# A nanobody against 4-phosphopantetheinyl transferase

Our target was an actinomycete 4-phosphopantetheinyl transferase, a type of enzyme that activates carrier proteins. The site combined an arginine-rich stretch with an aromatic patch bordered by acidic residues.

Target sequence: MGVSSARRPENSLITVIMRAGSLVPVDETTCQVWWAAPGLARSWHEELLTPAESDRMIRFRRQEDRNRLVVGNALLRLTVAQALGCPVEQVDIGRSCPDCQKPHGKPTVVGHDLHVSVSHSGNRIAVAITRVAEVGVDVEQVDPRTPIAELLANVLSPGEAAEDMDFHTRWARKEAVLKATGLGLRTRMSKLTLGPTGLVAFTGRPDLVGSCSLHDLKPGPGYAAAVAVLTDQPVTVAEHDGSWLLDRGDDA

Starting nanobody: DVQLVESGGGLVQPGGSLRLSCAASGRTLSTRATGWFRQAPGKAREFVVAISTDGSILDAVSLEGRFTISRDNAKNTVYLQINSLRPEDTAVYYCASSESSSSYAFLVPQLYDYWGQGTLVTVSS

The two are predicted to dock like this:
Amino acid sequence: MGVSSARRPENSLITVIMRAGSLVPVDETTCQVWWAAPGLARSWHEELLTPAESDRMIRFRRQEDRNRLVVGNALLRLTVAQALGCPVEQVDIGRSCPDCQKPHGKPTVVGHDLHVSVSHSGNRIAVAITRVAEVGVDVEQVDPRTPIAELLANVLSPGEAAEDMDFHTRWARKEAVLKATGLGLRTRMSKLTLGPTGLVAFTGRPDLVGSCSLHDLKPGPGYAAAVAVLTDQPVTVAEHDGSWLLDRGDDA
Amino acid sequence: DVQLVESGGGLVQPGGSLRLSCAASGRTLSTRATGWFRQAPGKAREFVVAISTDGSILDAVSLEGRFTISRDNAKNTVYLQINSLRPEDTAVYYCASSESSSSYAFLVPQLYDYWGQGTLVTVSS
């Protein structure tokens, strides 16, 4: 179907700033986490997708899956544009996967020293963005069917006891670390040992102990979420509601 | 409306290789966890290998890396490559997909909601 898209004249930083009233800067000590929900999807968000992302969206059979893809990619681009102080049209997101050579790997901001990570589960979408170091974010909806006892065999390290940490909290923290490192495809979670305040051991990567700043997030009831930044320096984590970035006031 | 259809099973010699396919309709496999399970006669269904939505892979340690999963999103198909086949690999192999959006769903069969009919692999003794 050859439908012409009526693009808005500009999705520039100036347009974003004017609607929001102020820029939210990403300094050298802060990691921002931006929250949204799939229900915030609007038609203009689809216009931000690459042709490849649009092709993926069209093939999804479920509206909620389409909404997650659309809002997740829109939020990512809008937070990057806000952070760079540039029009959203100038945001270039790379997704090369080193393991399968397909365009679905950890997102990168092409041409900039700006680190990002995206996660979604259920009715939550999270985008982490920072200039500090590599970052990983994870959000997990608590599924009441979760067979915790069976999962623990794949998750616990020898130095961990199940009762020391809620399962979903432990999972989200370990996922955040693995996503930050880019090792997730091949690394078992049982190689990571978490203590009360962070990463205590990582078999094969002892260099990350003391170089991983790990923080719980506040995703709301029924969820667990965490962010990891691969640095030995203090990191301030700031959580933001992304709904205003997704709401241009243009009711298309 | 979700259907998973396995194919590629058959009779093979010990030490051989086999590639199984799982074609999906009614669902895009890349949006949910997908996995391979097997059930030998008289035994419980056992986990073989799975792939998460972000491409993370977990395989059963007891299978010594002989089982490899891959996904072709354009064909909406998941594959199981089985190498160095042994008589104890004789089983019905099932493809399964989860409804859960949780990233841990790929680890446990209890969170898989849709299952194929299975394809039989027989390794001659």

Numbering ran sequentially along each chain, without an antibody scheme. Initially, the binder's CDR1 lay against target Phe60, CDR2 reached target Arg188, and CDR3 covered the patch around target Trp171. Every structure was predicted, and every verdict on binding was computed from those models rather than measured.

## p.Thr28Ser and p.Leu111Phe

We began with p.Thr28Ser and p.Leu111Phe, which decreased predicted affinity. Binder position 28 lost its hydrogen bond to the backbone of target Arg59, while position 111 exchanged target Pro147 for Asp143. Neither replacement could be blamed alone, and the starting design remained the current lead.

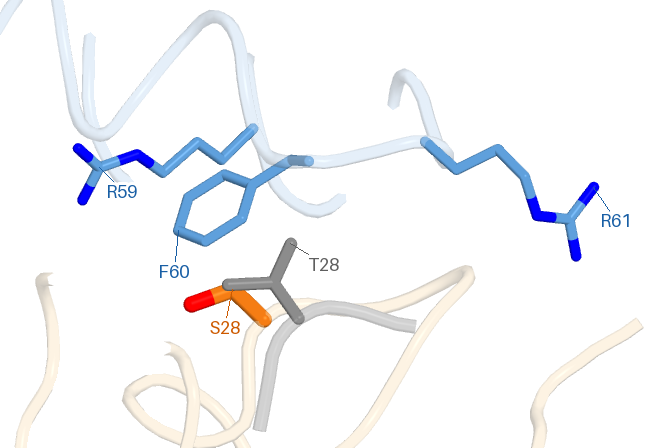
Here is p.Thr28Ser near target Arg59 and Phe60, with the old side chain gray, the new one orange and target residues blue. These views use one predicted model apiece and draw its polar contacts as dashes; the text counts only contacts that most of the models share.

## p.Ser30Asp and p.Leu107Met

Together, p.Ser30Asp and p.Leu107Met were predicted to strengthen binding. The aspartate formed a salt bridge with target Arg59, and the flexible methionine reached target Asn154 while retaining Leu151 and Trp171. Charge pairing and broader packing may both have helped. This variant became the current lead.

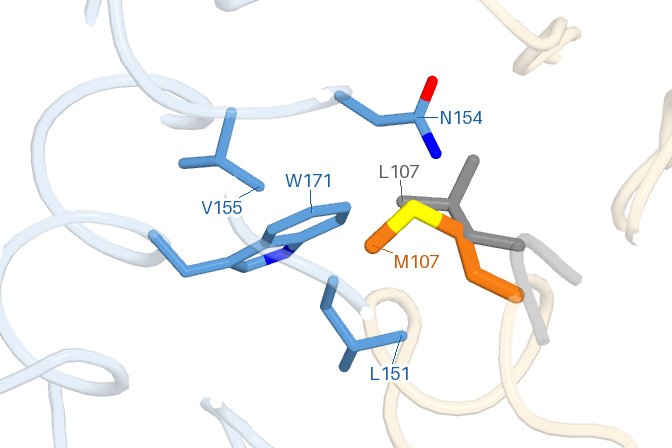
p.Leu107Met beside target Leu151, Asn154 and Trp171.

## p.Asp59Asn and p.Ser103Gly

Predicted affinity decreased with p.Asp59Asn and p.Ser103Gly. Neutral asparagine gave up the salt bridge to target Arg188, and glycine lost serine's hydrogen bonds to target Glu140, Trp171 and Glu175. Either loss could have been responsible.

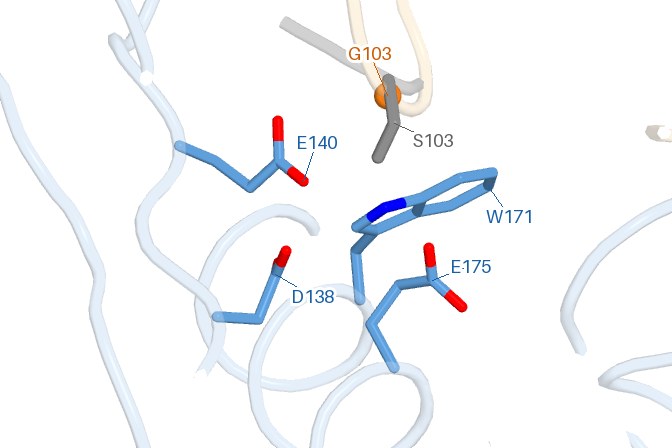
p.Ser103Gly with target Glu140, Trp171 and Glu175.

## p.Ser100Thr

The replacement p.Ser100Thr left predicted affinity essentially unchanged. Neither side chain touched the target consistently, so the extra methyl group probably had little to offer. The current lead kept its serine.

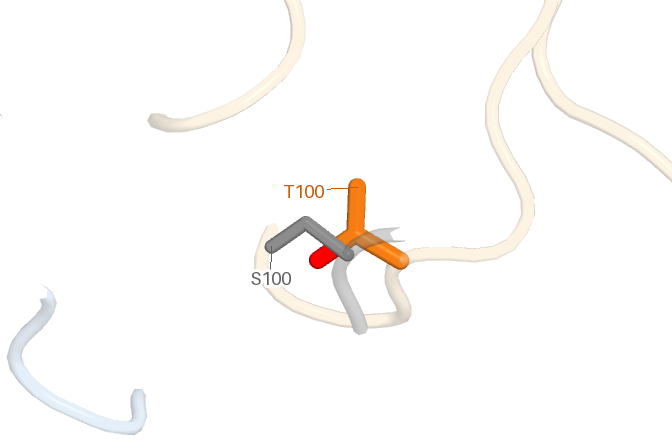
p.Ser100Thr, with no target residue near enough to draw.

## p.Leu58Trp and p.Ser103Ala

Combining p.Leu58Trp and p.Ser103Ala was predicted to weaken binding greatly. Both new residues still rested against target Trp171, but alanine, lacking a hydroxyl, made none of serine's hydrogen bonds. Suspicion again fell on binder position 103, although the bulky tryptophan may have contributed.

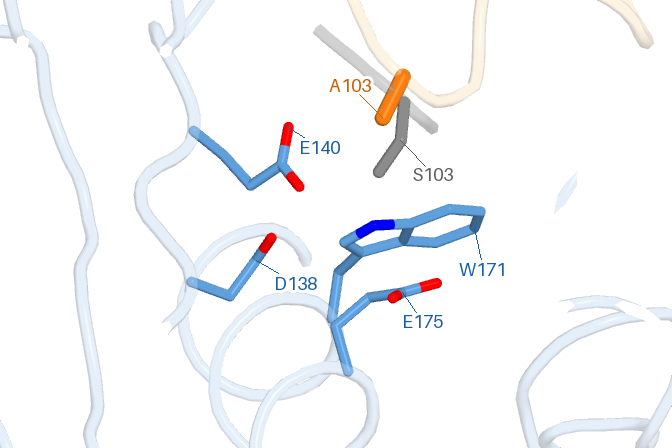
p.Ser103Ala near target Glu140, Trp171 and Glu175.

## p.Asp30Ser, p.Thr34Val, p.Ser101Thr and p.Met107Leu

With p.Asp30Ser, p.Thr34Val, p.Ser101Thr and p.Met107Leu, predicted affinity decreased. This variant undid both accepted replacements, the binder shifted, and salt bridges to target Arg59 and Arg188 disappeared. Binder Thr101 kept the hydrogen bond to target Gly122, while position 34 stayed off the interface. The reversals were plausible, unproven causes.

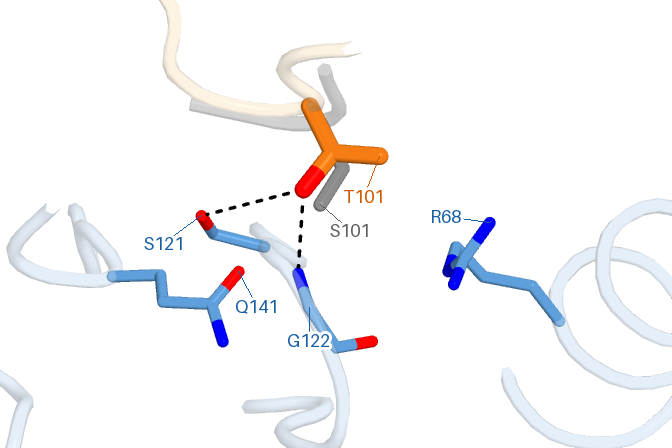
p.Ser101Thr beside target Ser121 and Gly122.

## p.Gly55Thr

On its own, p.Gly55Thr was predicted to weaken binding. Threonine packed against target His104 and hydrogen-bonded to it, but neighboring binder Asp54 lost its backbone bond to that histidine. Apparently, the new contact came at too high a price.

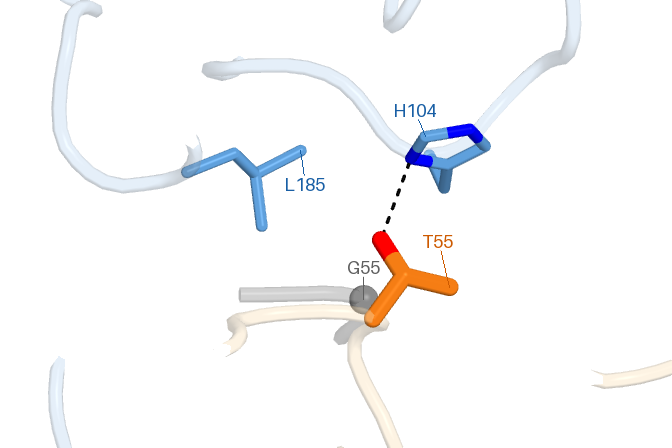
p.Gly55Thr with target His104 and Leu185.

## p.Ile57Phe

Next, p.Ile57Phe decreased predicted affinity. Isoleucine had leaned on target Leu185, whereas phenylalanine lay against Arg186. The branched aliphatic side chain may simply have fitted this loop better than a flat ring.

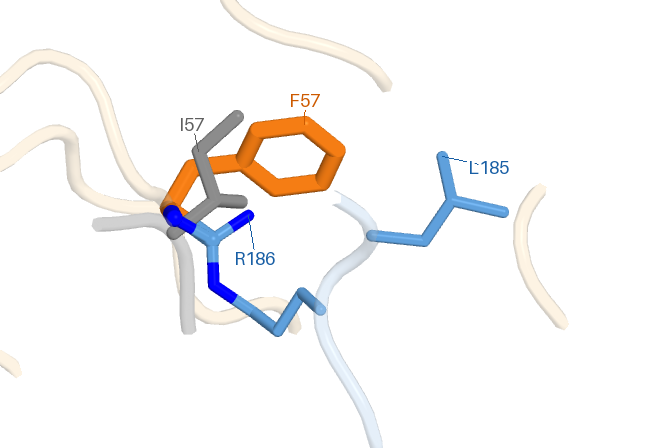
p.Ile57Phe near target Leu185 and Arg186.

## p.Asp59Tyr and p.Val108Gln

Predicted affinity decreased sharply with p.Asp59Tyr and p.Val108Gln. Tyrosine could not preserve the salt bridge to target Arg188, and polar glutamine kept target Pro147 but lost Leu151. Losing a charge pair and a hydrophobic contact together may explain the size of the drop.

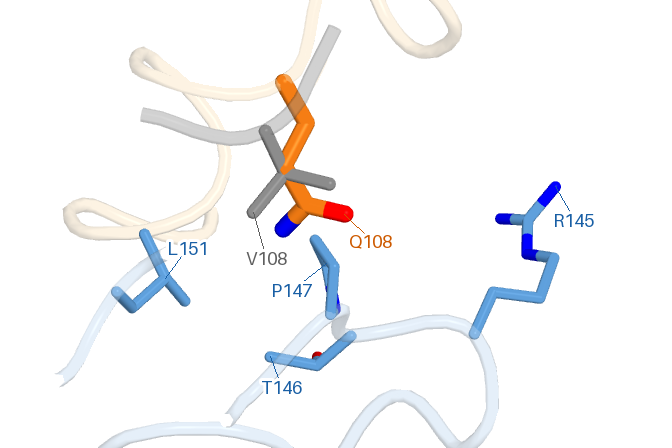
p.Val108Gln beside target Pro147 and Leu151.

## p.Thr31Phe, p.Gly55Leu, p.Glu99Asp and p.Tyr104Met

The variant carrying p.Thr31Phe, p.Gly55Leu, p.Glu99Asp and p.Tyr104Met was predicted to bind far more weakly. Binder Phe31 gained packing, Leu55 found no lasting partner, and Asp99 still paired with target Arg62. Methionine, however, lost tyrosine's hydrogen bonds to target Gln141, Asp143 and His168. The binder also moved, making the causes hard to separate.

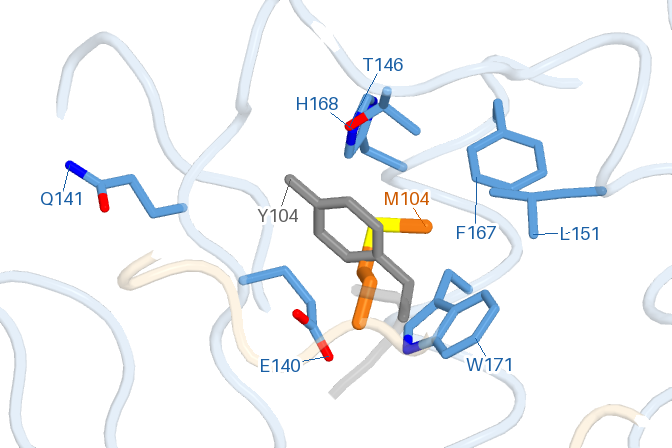
p.Tyr104Met among target Phe167, His168 and Trp171.

## p.Leu111Phe

Taken alone, p.Leu111Phe increased predicted affinity and entered the current lead. Both side chains packed against target Asp143 and Arg145, so the contacts did not explain the gain. In hindsight, p.Thr28Ser looked the likelier liability in our first variant, though the background had changed.

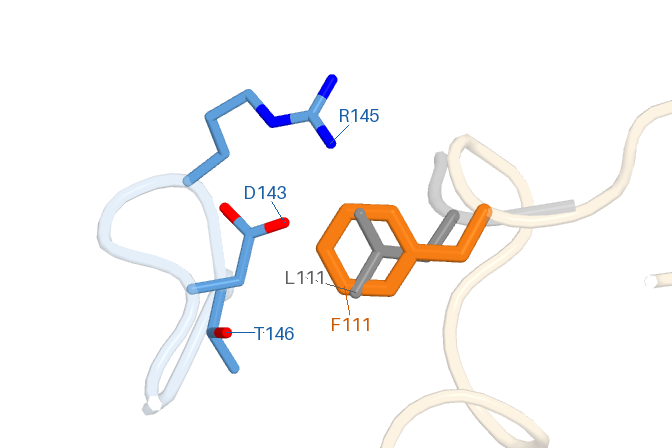
p.Leu111Phe with target Asp143, Arg145 and Thr146.

## p.Gly55Asp

With p.Gly55Asp, predicted affinity held about steady. Aspartate touched target His104 where glycine had no consistent contact, yet, as with threonine, reaching that histidine brought no net benefit. Glycine stayed.

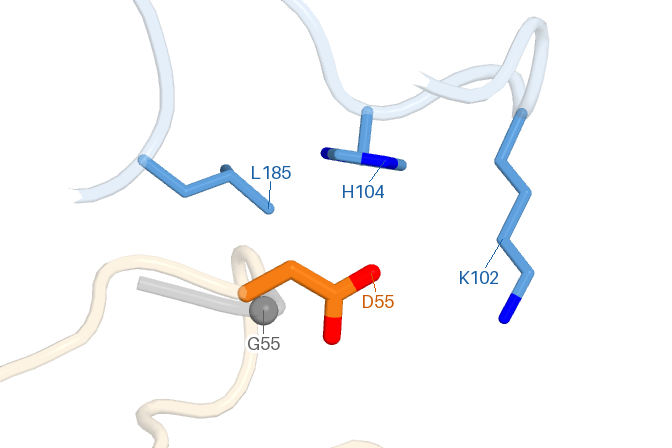
p.Gly55Asp near target Lys102, His104 and Leu185.

## p.Arg27Lys and p.Tyr104Phe

The pair p.Arg27Lys and p.Tyr104Phe was predicted to weaken binding. Lysine engaged target Arg59 in place of Arg61. Phenylalanine preserved the ring's packing but lost hydrogen bonds to target His168 and the backbones of Gln141 and Asp143. That suggested a role for tyrosine's hydroxyl, without isolating it.

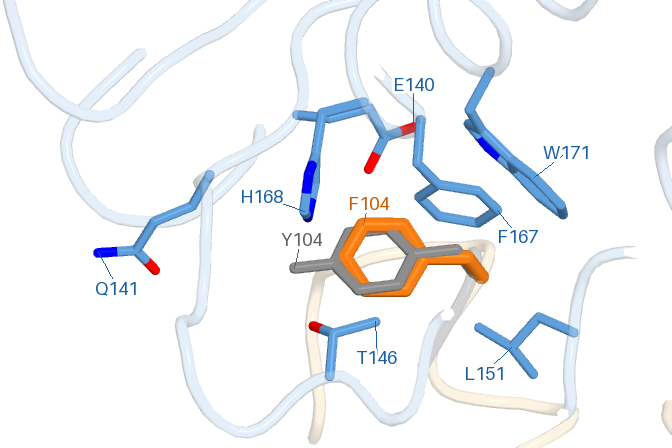
p.Tyr104Phe among target Gln141, His168 and Trp171.

## p.Tyr104Gly

The single replacement p.Tyr104Gly greatly decreased predicted affinity. Without the side chain that had nestled among target Phe167, His168 and Trp171, the binder could no longer be placed reliably. This was our most direct evidence that the tyrosine served as an anchor.

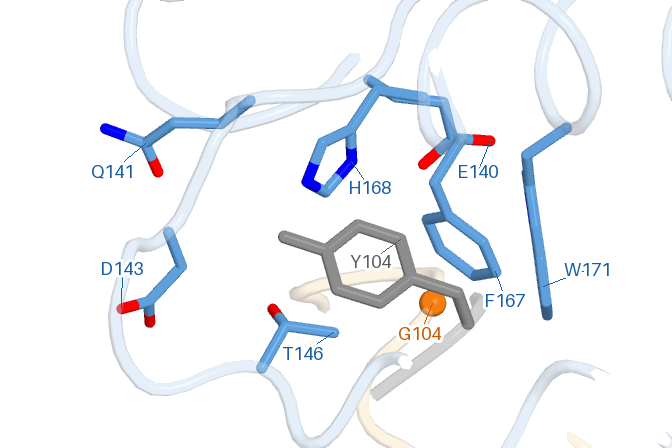
p.Tyr104Gly with target Phe167, His168 and Trp171.

## p.Ile57Tyr, p.Glu99Lys, p.Ser102Tyr and p.Tyr104Val

Together, p.Ile57Tyr, p.Glu99Lys, p.Ser102Tyr and p.Tyr104Val were predicted to weaken binding severely. In the repositioned binder, Tyr57 remained marginal, Lys99 lost the salt bridges to target Arg61 and Arg62, and Tyr102 lost the hydrogen bond to target Ser121. Valine retained only target Trp171. Charge reversal and a shrunken anchor probably both hurt.

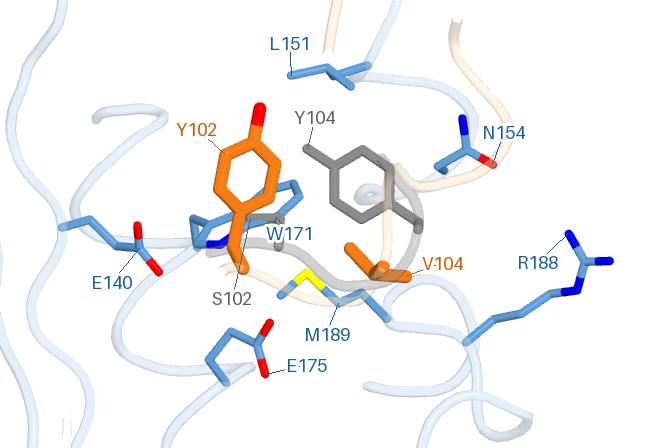
p.Tyr104Val and p.Ser102Tyr near target Glu140 and Trp171, with the old binder overlaid on the new pose.

## p.Arg27Tyr, p.Arg32Leu, p.Leu58Ile and p.Ser101Thr

Predicted affinity increased with p.Arg27Tyr, p.Arg32Leu, p.Leu58Ile and p.Ser101Thr. Removing both arginines plausibly relieved repulsion from target Arg61. Isoleucine maintained contact with target Trp171, while threonine kept the bond to target Gly122 and added packing and a backbone hydrogen bond with Ser121. All were carried forward, though none could be credited separately.

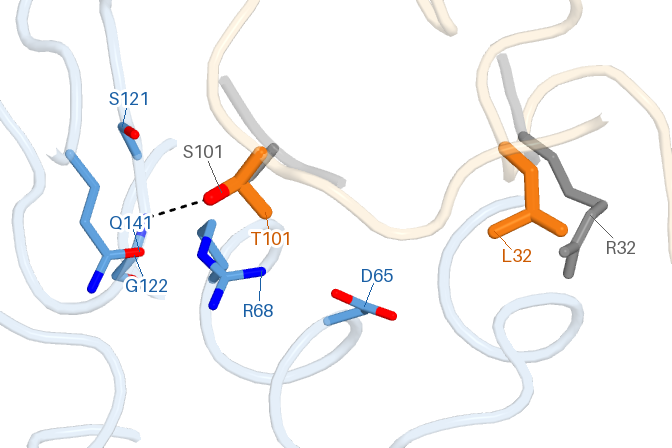
p.Ser101Thr and p.Arg32Leu with target Asp65, Arg68, Ser121 and Gly122.

## What this target wanted from a binder

That last variant was the best overall, with a confidently modelled interface and far higher predicted affinity than the start. It carried p.Arg27Tyr, p.Ser30Asp, p.Arg32Leu, p.Leu58Ile, p.Ser101Thr, p.Leu107Met and p.Leu111Phe.

Final nanobody: DVQLVESGGGLVQPGGSLRLSCAASGYTLDTLATGWFRQAPGKAREFVVAISTDGSIIDAVSLEGRFTISRDNAKNTVYLQINSLRPEDTAVYYCASSESTSSYAFMVPQFYDYWGQGTLVTVSS

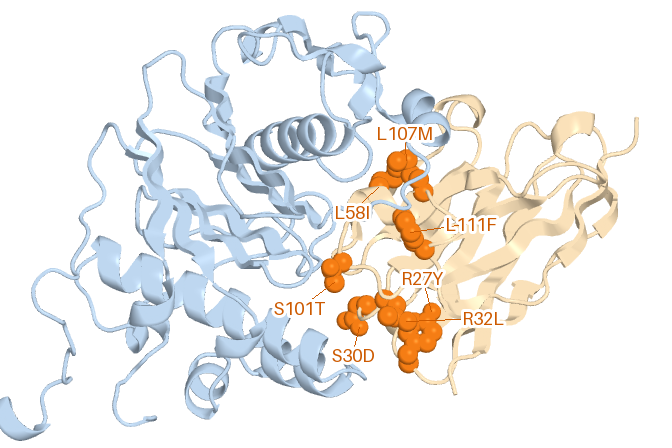
The whole final complex, with the target pale blue, the binder pale orange and side chains differing from the start as orange spheres.

So what did the predictions favor? Above all, they favored binder Tyr104, with its ring in the target's aromatic patch and its hydroxyl available for hydrogen bonds. Beside it, small, polar Ser103 appeared suited to target Glu140 and Glu175. Hydrophobic binder residues supported this core: Ile57 and Phe111, each tested alone, and, less certainly, Met107 and Val108.

Around the edges, the predictions favored acids facing arginines: binder Asp30 toward target Arg56 and Arg59, binder Asp59 toward target Arg188, and binder Glu99 toward target Arg61 and Arg62, although that evidence came from combined replacements. They argued against positive charge near the arginine-rich stretch, threonine at binder position 55, phenylalanine at 57, and stripping the hydroxyl from position 103 or the ring from 104.